The target was a RING-type domain-containing protein from Bacteroidota, and the chain used here may represent only one domain of it. Its binding site spanned helices, strands and loops, combining exposed hydrophobic side chains with many acidic ones. All structures and effects on binding described here were predicted by computation, and none was measured.

Target sequence: MSQKFVECGQHGKQEMALICTHLAHSVSGDTPLGFHEHDEGDMGRPDAWCDQCNMVLDKAETEDELDEWFTSCDHKIVCVNCWDEVKIQNINTSDE

Starting nanobody (VHH) sequence: EVQLQASGGGLVQAGGSLRLSCAASGSNFIVLYFAWYRQSPGKERELVAKSYRIGSIVADSVKGRFTISNDAAKNTVDLQMNSLKPEDTAVYYCNAVVLIAYYGYEEDEDVWGQGTQVTVSS

In silico complex, binder last:
Amino acid sequence: MSQKFVECGQHGKQEMALICTHLAHSVSGDTPLGFHEHDEGDMGRPDAWCDQCNMVLDKAETEDELDEWFTSCDHKIVCVNCWDEVKIQNINTSDE
Amino acid sequence: EVQLQASGGGLVQAGGSLRLSCAASGSNFIVLYFAWYRQSPGKERELVAKSYRIGSIVADSVKGRFTISNDAAKNTVDLQMNSLKPEDTAVYYCNAVVLIAYYGYEEDEDVWGQGTQVTVSS
């Protein structure tokens, strides 16, 4: 019912997705950053973050450590088509 | 503009339970996290629990008695309070940090609900 949209410069009006700042600024051709997903079921794509953010999350046991993960991610809204492109750019494709 | 609506407070005897609820409303936003704070007279506001989209924390003083749960699809957070003690008496506030999409940019907002009184009698 609640649909969430963003105006993407490349793709026009699309559904929203949420990714960490590192993935949002990743560039095709650079070393892949890793790609980790978590689906809350509220958006057209799972939330995603890079390996570095995931290492911080894996170690988090306290409020301060979870806040560190949240701050490190510095989440950005992208369109679902950008989300798909970022995934391709940042997964380890040698085993796909 | 995003607004928070909290409910569920009241008077309960020691050992009892209450469930607080908080709903975020507005247009074109994502809740990054919810939190519950509480404040007793003469004391500073303290964190009770916080729930991100993944992961949550409950303050040591209420661990094992309180549980926070988040429903991202409904933009709601609940605080289940069990084994209540007189020292849990306080005004409880829900808080959220949200990400709002505007044309051409996005913005974080720190949003607070109105407090709801919880009173635990002996």

Residues were numbered sequentially along each chain, not by an antibody scheme. In the starting model, the binder's CDR1 loop covered target Met16, Leu18 and Phe70. CDR2 reached from the acidic residues around target Asp47 to the helical surface bearing Glu63 and Trp69, while CDR3 ran beside target Lys76 and Ile77. Each candidate was made by mutating the best design so far, called the baseline.

The first candidate changed binder Ile57 to Phe and Glu106 to Gln. Ile57 had touched target Thr62, Glu63 and Leu66, while Glu106 had lain against target Lys76 and Ile77, hydrogen-bonding to the latter's backbone. The pair was favored by the calculation and became the baseline. Phe57 touched only Glu63, Gln106 kept the glutamate's contacts, and binder Leu99 gained contact with Lys76. Shedding a negative charge near an acidic target may have helped.

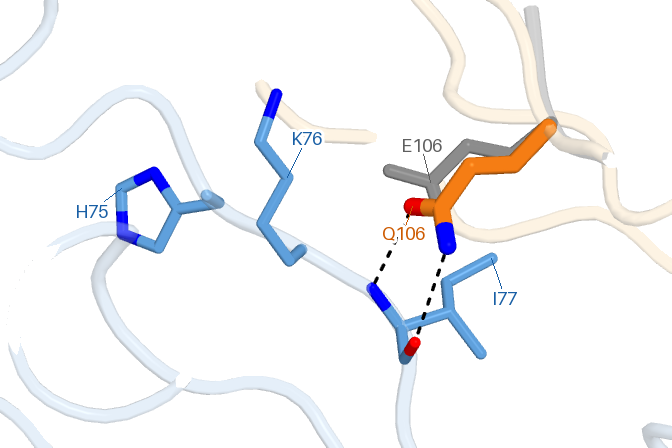
Binder Glu106 to Gln beside target His75, Lys76 and Ile77, with the old side chain gray, the new one orange and target residues blue. Dashes in these pictures mark polar contacts in a single prediction; the text follows the consensus of the predictions, so the two can differ.

Next, binder Leu32 was changed to Val, Arg53 to Tyr and Ile54 to Met. Leu32 had contacted target Leu18 and Phe70, Arg53 had formed salt bridges with target Asp42 and Asp47, and Ile54 had sat in a pocket of target His38, Trp49, Leu57 and Trp69. This candidate came out far behind in the prediction. No reliable bound arrangement emerged, so loss of the salt bridges was only a possible explanation.

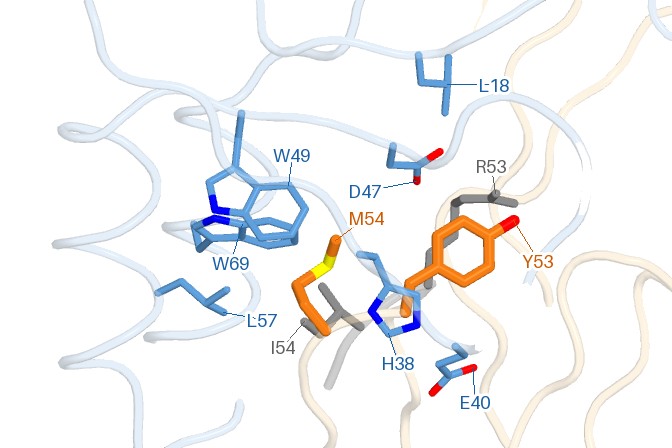
Binder Arg53 to Tyr and Ile54 to Met, with target His38, Asp47, Trp49 and Trp69.

Binder Phe57, which rested on target Glu63, was then returned to Ile. The prediction was essentially unchanged, and the baseline kept Phe. Ile57 regained target Thr62 and Leu66 to no evident benefit, suggesting that Gln106 accounted for the earlier gain.

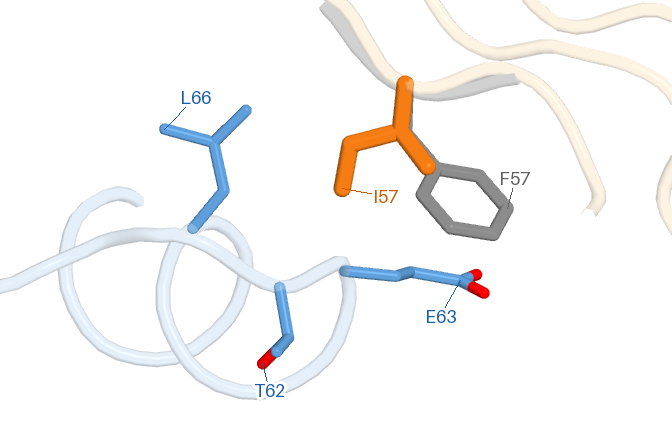
Binder Phe57 to Ile, with target Thr62, Glu63 and Leu66.

In CDR1, binder Phe29 was mutated to Trp and Tyr33 to Arg. The Phe29 backbone had hydrogen-bonded to target Lys4, and Tyr33 had leaned on target Phe70. The calculation placed this candidate about level with the baseline, which was retained. Both contacts survived, as might be expected for a backbone bond and for arginine's long stem against a ring, although binder Asn28 lost its hydrogen bond to target Phe5.

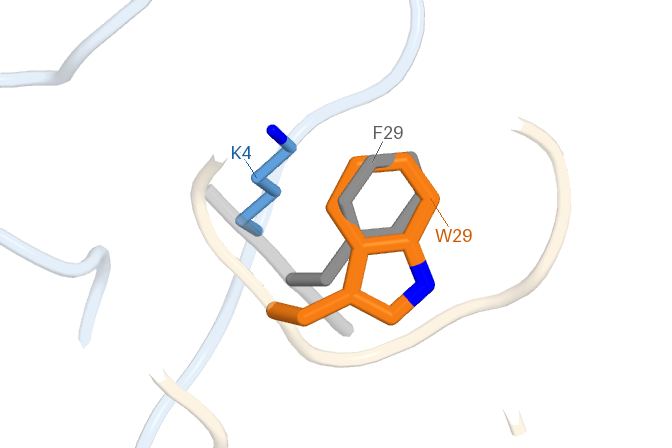
Binder Phe29 to Trp, with target Lys4.

A single mutation took binder Asp108, which had no stable contact with the target, to Lys. It came out ahead in the prediction and was carried forward. Lys108 formed a salt bridge with target Asp74, so the charge reversal probably turned a potential repulsion at the edge of the interface into an attraction.

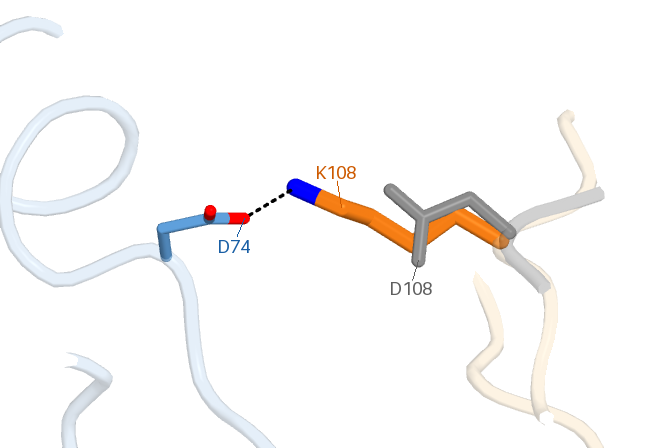
Binder Asp108 to Lys, with target Asp74.

The following candidate combined binder Phe29 to Met, Leu32 to Asn and Tyr33 to Gly. Phe29 had made its backbone bond to target Lys4, Leu32 had touched target Leu18, Phe70 and His75, and Tyr33 had shared Phe70. The calculation disfavored the set. Met29 only grazed the target, Gly33 made no lasting contact, and Asn32 kept Phe70 and hydrogen-bonded to His75 but lost Leu18. The new polar bond apparently did not repay the lost hydrophobic cover, though no one mutation could be blamed.

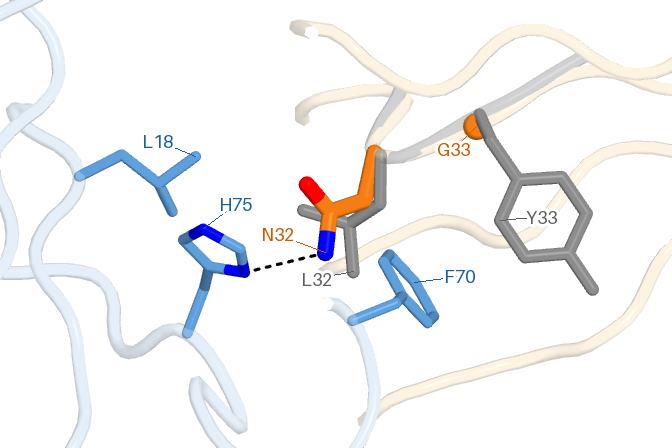
Binder Leu32 to Asn and Tyr33 to Gly, with target Leu18, Phe70 and His75.

Binder Arg53 was then changed to His, Phe57 to Asn and Leu99 to Val. Besides its salt bridges, Arg53 had lain along target Leu18 and Glu40; Phe57 had touched target Glu63, and Leu99 target Lys76 and Ile77. The result fell far behind the baseline. His53 hydrogen-bonded to target Asp47 but formed neither salt bridge, Asn57 hydrogen-bonded to Glu63, and Val99 reached only Ile77. Histidine, shorter and mostly uncharged, was probably a poor match for the acidic cluster, although the smaller residue at 99 may also have mattered.

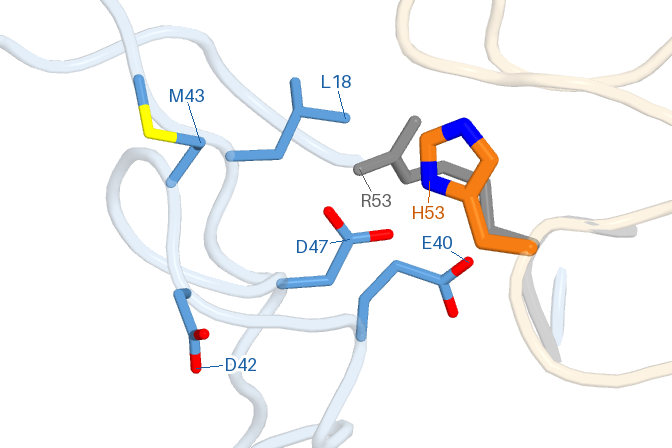
Binder Arg53 to His, with target Leu18, Glu40, Asp42 and Asp47.

Another candidate paired binder Ile54 to Val with Tyr105 to Gly. Ile54 had occupied the pocket around target Trp49 and Trp69, whereas Tyr105 had no persistent partner. The calculation showed no real preference, and the baseline stood. Val54 touched the same pocket residues, which suggested that a smaller branched side chain sufficed, while binder Tyr52 lost a hydrogen bond to target Asp67.

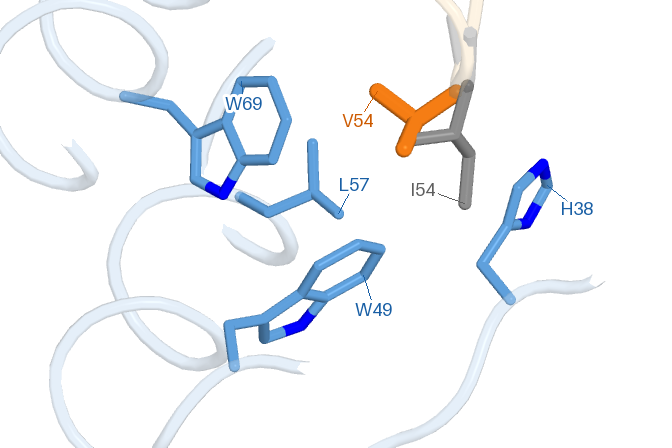
Binder Ile54 to Val, with target His38, Trp49, Leu57 and Trp69.

Binder Asn28, which hydrogen-bonded to the backbone of target Phe5 and touched target Met16, was mutated to Phe. This came out about even and was not adopted. Phe28 gave up both interactions and settled against Phe5, so nonpolar contact seemingly made up for the loss.

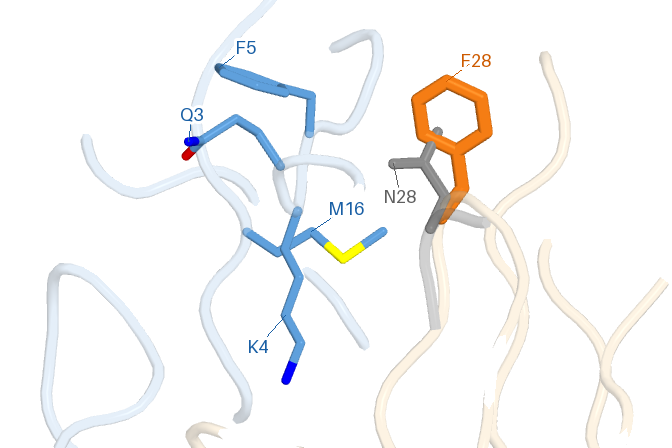
Binder Asn28 to Phe, with target Gln3, Lys4, Phe5 and Met16.

Binder Phe29 to Asp, Arg53 to Thr and Gln106 to Ile were tried together. The original residues had bonded, respectively, to target Lys4, to Asp42 and Asp47, and to the Ile77 backbone. The calculation strongly disfavored this candidate and could not place it on the target with confidence. Removing a positive charge and adding a negative one plausibly suited the acidic surface badly, but there were no contacts to confirm this.

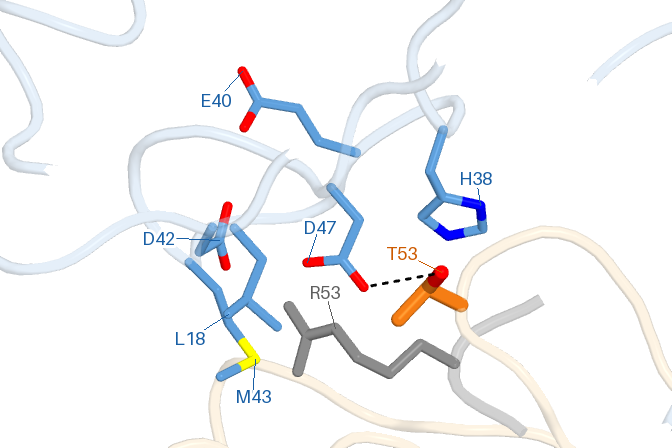
Binder Arg53 to Thr, with target His38, Glu40, Asp42 and Asp47.

The next set changed binder Tyr52 to Phe, Phe57 to Ile and Leu99 to Arg. Tyr52 had contacted target Leu66 and Phe70 and hydrogen-bonded to Asp67, Phe57 had met target Glu63, and Leu99 had lain against target Lys76 and Ile77. In the prediction, the set trailed by a wide margin. Phe52 lacked the hydrogen bond, and Arg99 bridged to target Asp74 but brought its charge close to Lys76. Since Ile57 alone had been neutral, that repulsion or the missing hydroxyl was the likelier cause.

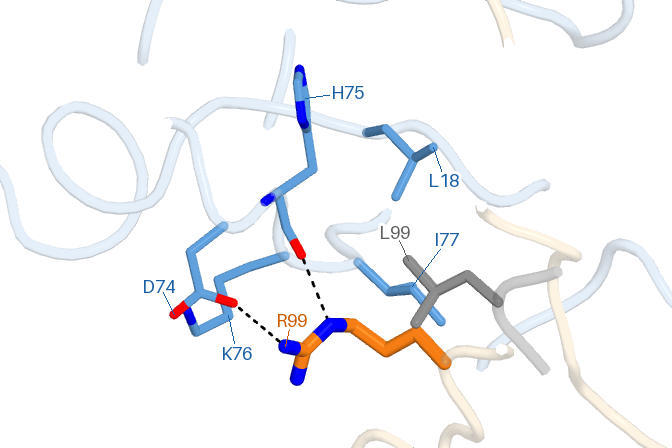
Binder Leu99 to Arg, with target Asp74, His75, Lys76 and Ile77.

Binder Ile54 to Val was then combined with Gly55 to Ala and Val98 to Ala. Ile54 had sat in its largely aromatic pocket, Gly55 had brushed target Leu66, and Val98 had made no regular target contact. The calculation favored this candidate, making it the new baseline. Contacts at the mutated positions were unchanged, while binder Tyr52 gained target Trp69, and both it and binder Lys50 lost their bonds to target Asp67. The contacts did not clearly explain the gain; a subtle change in loop shape was one possibility.

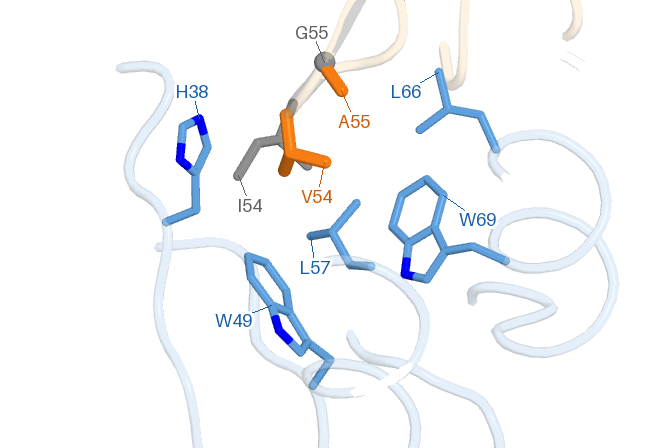
Binder Ile54 to Val and Gly55 to Ala, with target His38, Trp49, Leu57, Leu66 and Trp69.

From there, binder Tyr33 was mutated to His, Arg53 to Lys and Leu99 to Ala. These had engaged, in turn, target Phe70, the Asp42 and Asp47 pair, and Lys76 and Ile77. The candidate came out far behind. His33 retained Phe70, but Lys53 bridged only to Asp47 and Ala99 touched only Ile77. Positive charge alone may have been insufficient at 53, since lysine lacks the broad guanidinium group with which arginine can engage neighboring carboxylates.

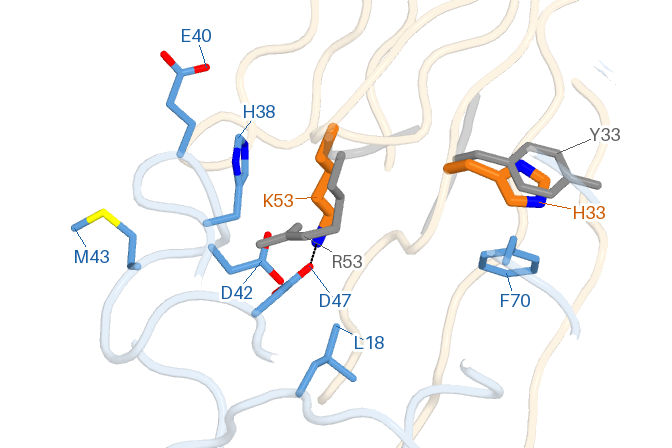
Binder Arg53 to Lys and Tyr33 to His, with target Asp42, Asp47 and Phe70.

Binder Tyr33 to Arg was also tested with Arg53 to Gln, altering the residues that faced target Phe70 and the aspartate pair. The pairing was heavily disfavored by the calculation. Arg33 still touched Phe70, whereas Gln53 kept only its backbone hydrogen bond to target His38, and binder Ile30 lost target Met43 and Ile77. Because Arg33 had been tolerated earlier, removal of Arg53 was the probable cause.

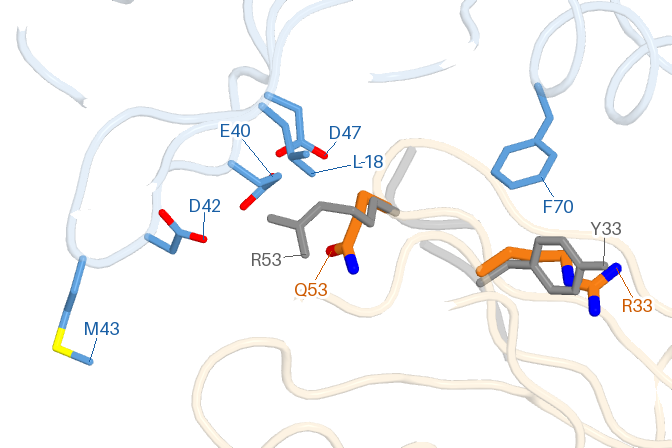
Binder Arg53 to Gln and Tyr33 to Arg, with target Asp42, Met43, Asp47 and Phe70.

On its own, binder Tyr33, a neighbor of target Phe70, was changed to Phe. The prediction hardly moved, and Tyr stayed in the baseline. Phe33 made the same contact, implying that the hydroxyl contributed little.

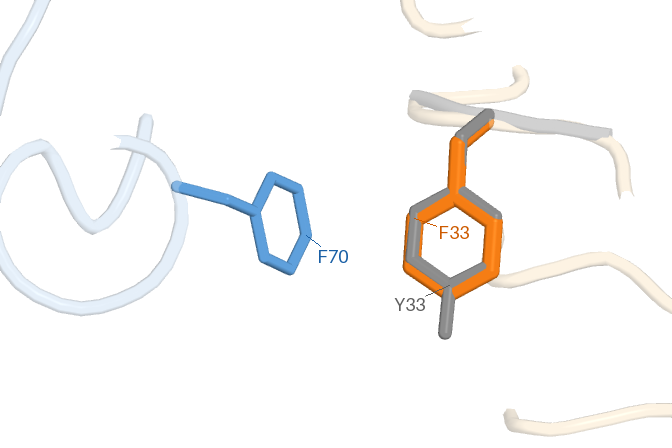
Binder Tyr33 to Phe, with target Phe70.

A further candidate changed binder Leu32 to Asp and Tyr103 to Phe. Leu32 had nestled among target Leu18, Phe70 and His75, and Tyr103 had touched target Glu7. The calculation put it far behind. Phe103 preserved its contact, but Asp32, like Asn before it, hydrogen-bonded to His75 and lost Leu18. Placing a carboxylate against this hydrophobic patch was probably costly, because charged groups resist losing their surrounding water.

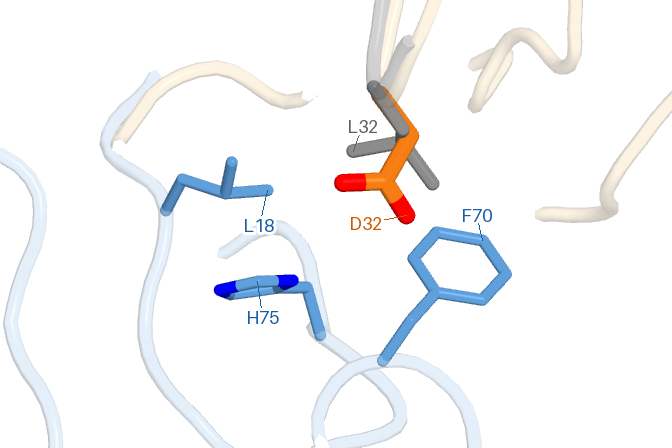
Binder Leu32 to Asp, with target Leu18, Phe70 and His75.

In CDR3, binder Leu99 was mutated to Tyr and Gln106 to Ala. Leu99 had contacted target Lys76 and Ile77, and Gln106 had hydrogen-bonded to the Ile77 backbone. This candidate was disfavored. Tyr99 touched only Ile77, and Ala106 scarcely reached that residue. The lost hydrogen bond, a poorer fit of the ring, or both could have been responsible.

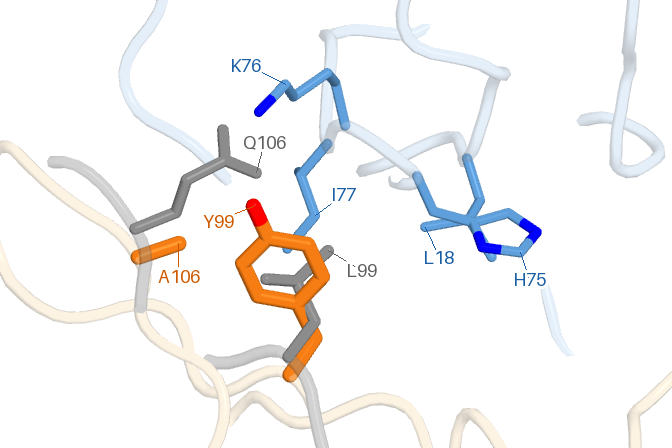
Binder Leu99 to Tyr and Gln106 to Ala, with target His75, Lys76 and Ile77.

Binder Arg53 to Lys was paired with Val54 to Phe, at the positions that bridged the target aspartates and filled the pocket around target Trp49. The pair came out far behind in the prediction. Phe54 contacted the same pocket residues, but Lys53 again missed target Asp42, and binder Ile30 lost target Met43 and Ile77. The recurring pattern pointed to the loss of arginine, although crowding by Phe54 could not be excluded.

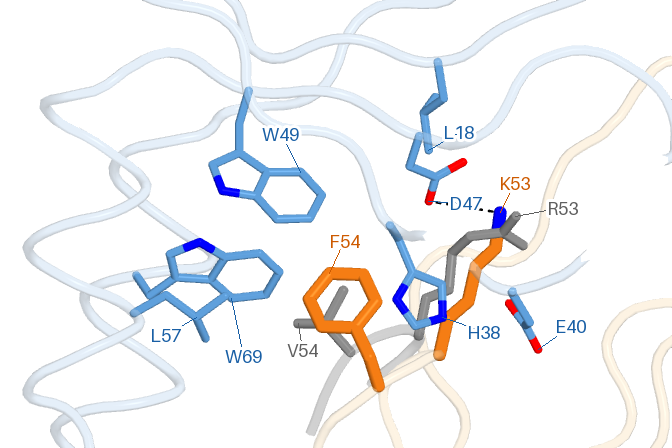
Binder Arg53 to Lys and Val54 to Phe, with target His38, Asp47, Trp49 and Trp69.

The best design overall therefore carried Ile54 to Val, Gly55 to Ala, Ile57 to Phe, Val98 to Ala, Glu106 to Gln and Asp108 to Lys. It came out far ahead of the starting nanobody in the prediction, with a confidently modelled interface.

Final sequence: EVQLQASGGGLVQAGGSLRLSCAASGSNFIVLYFAWYRQSPGKERELVAKSYRVASFVADSVKGRFTISNDAAKNTVDLQMNSLKPEDTAVYYCNAVALIAYYGYQEKEDVWGQGTQVTVSS

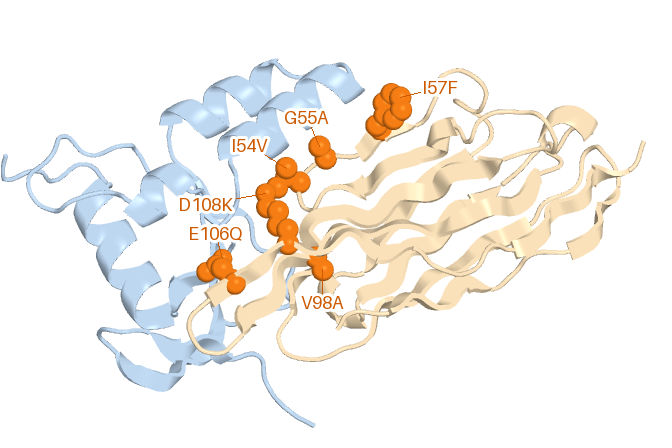
The final complex, with the target pale blue, the binder pale orange and the side chains that differ from the start as orange spheres.

Taken together, the predictions favored a binder anchored by Arg53, bridging target Asp42 and Asp47. Every candidate that replaced it fell far behind, even with lysine, although each also carried other mutations. Around this anchor, the favored designs kept hydrophobic side chains: Ile30 and Leu32 over target Leu18, Tyr52 against target Leu66 and Phe70, Val or Ile at 54 in the aromatic pocket, and Leu99 beside target Lys76 and Ile77. In CDR3, the calculation preferred a neutral amide at 106 for the backbone of target Ile77 and a positive charge at 108 for target Asp74. Binder positions 28, 29, 33 and 57 tolerated some variation. The predictions argued against polar or acidic residues at 32, against replacing Leu99 with smaller, aromatic or positive side chains in the combinations tried, and above all against giving up Arg53.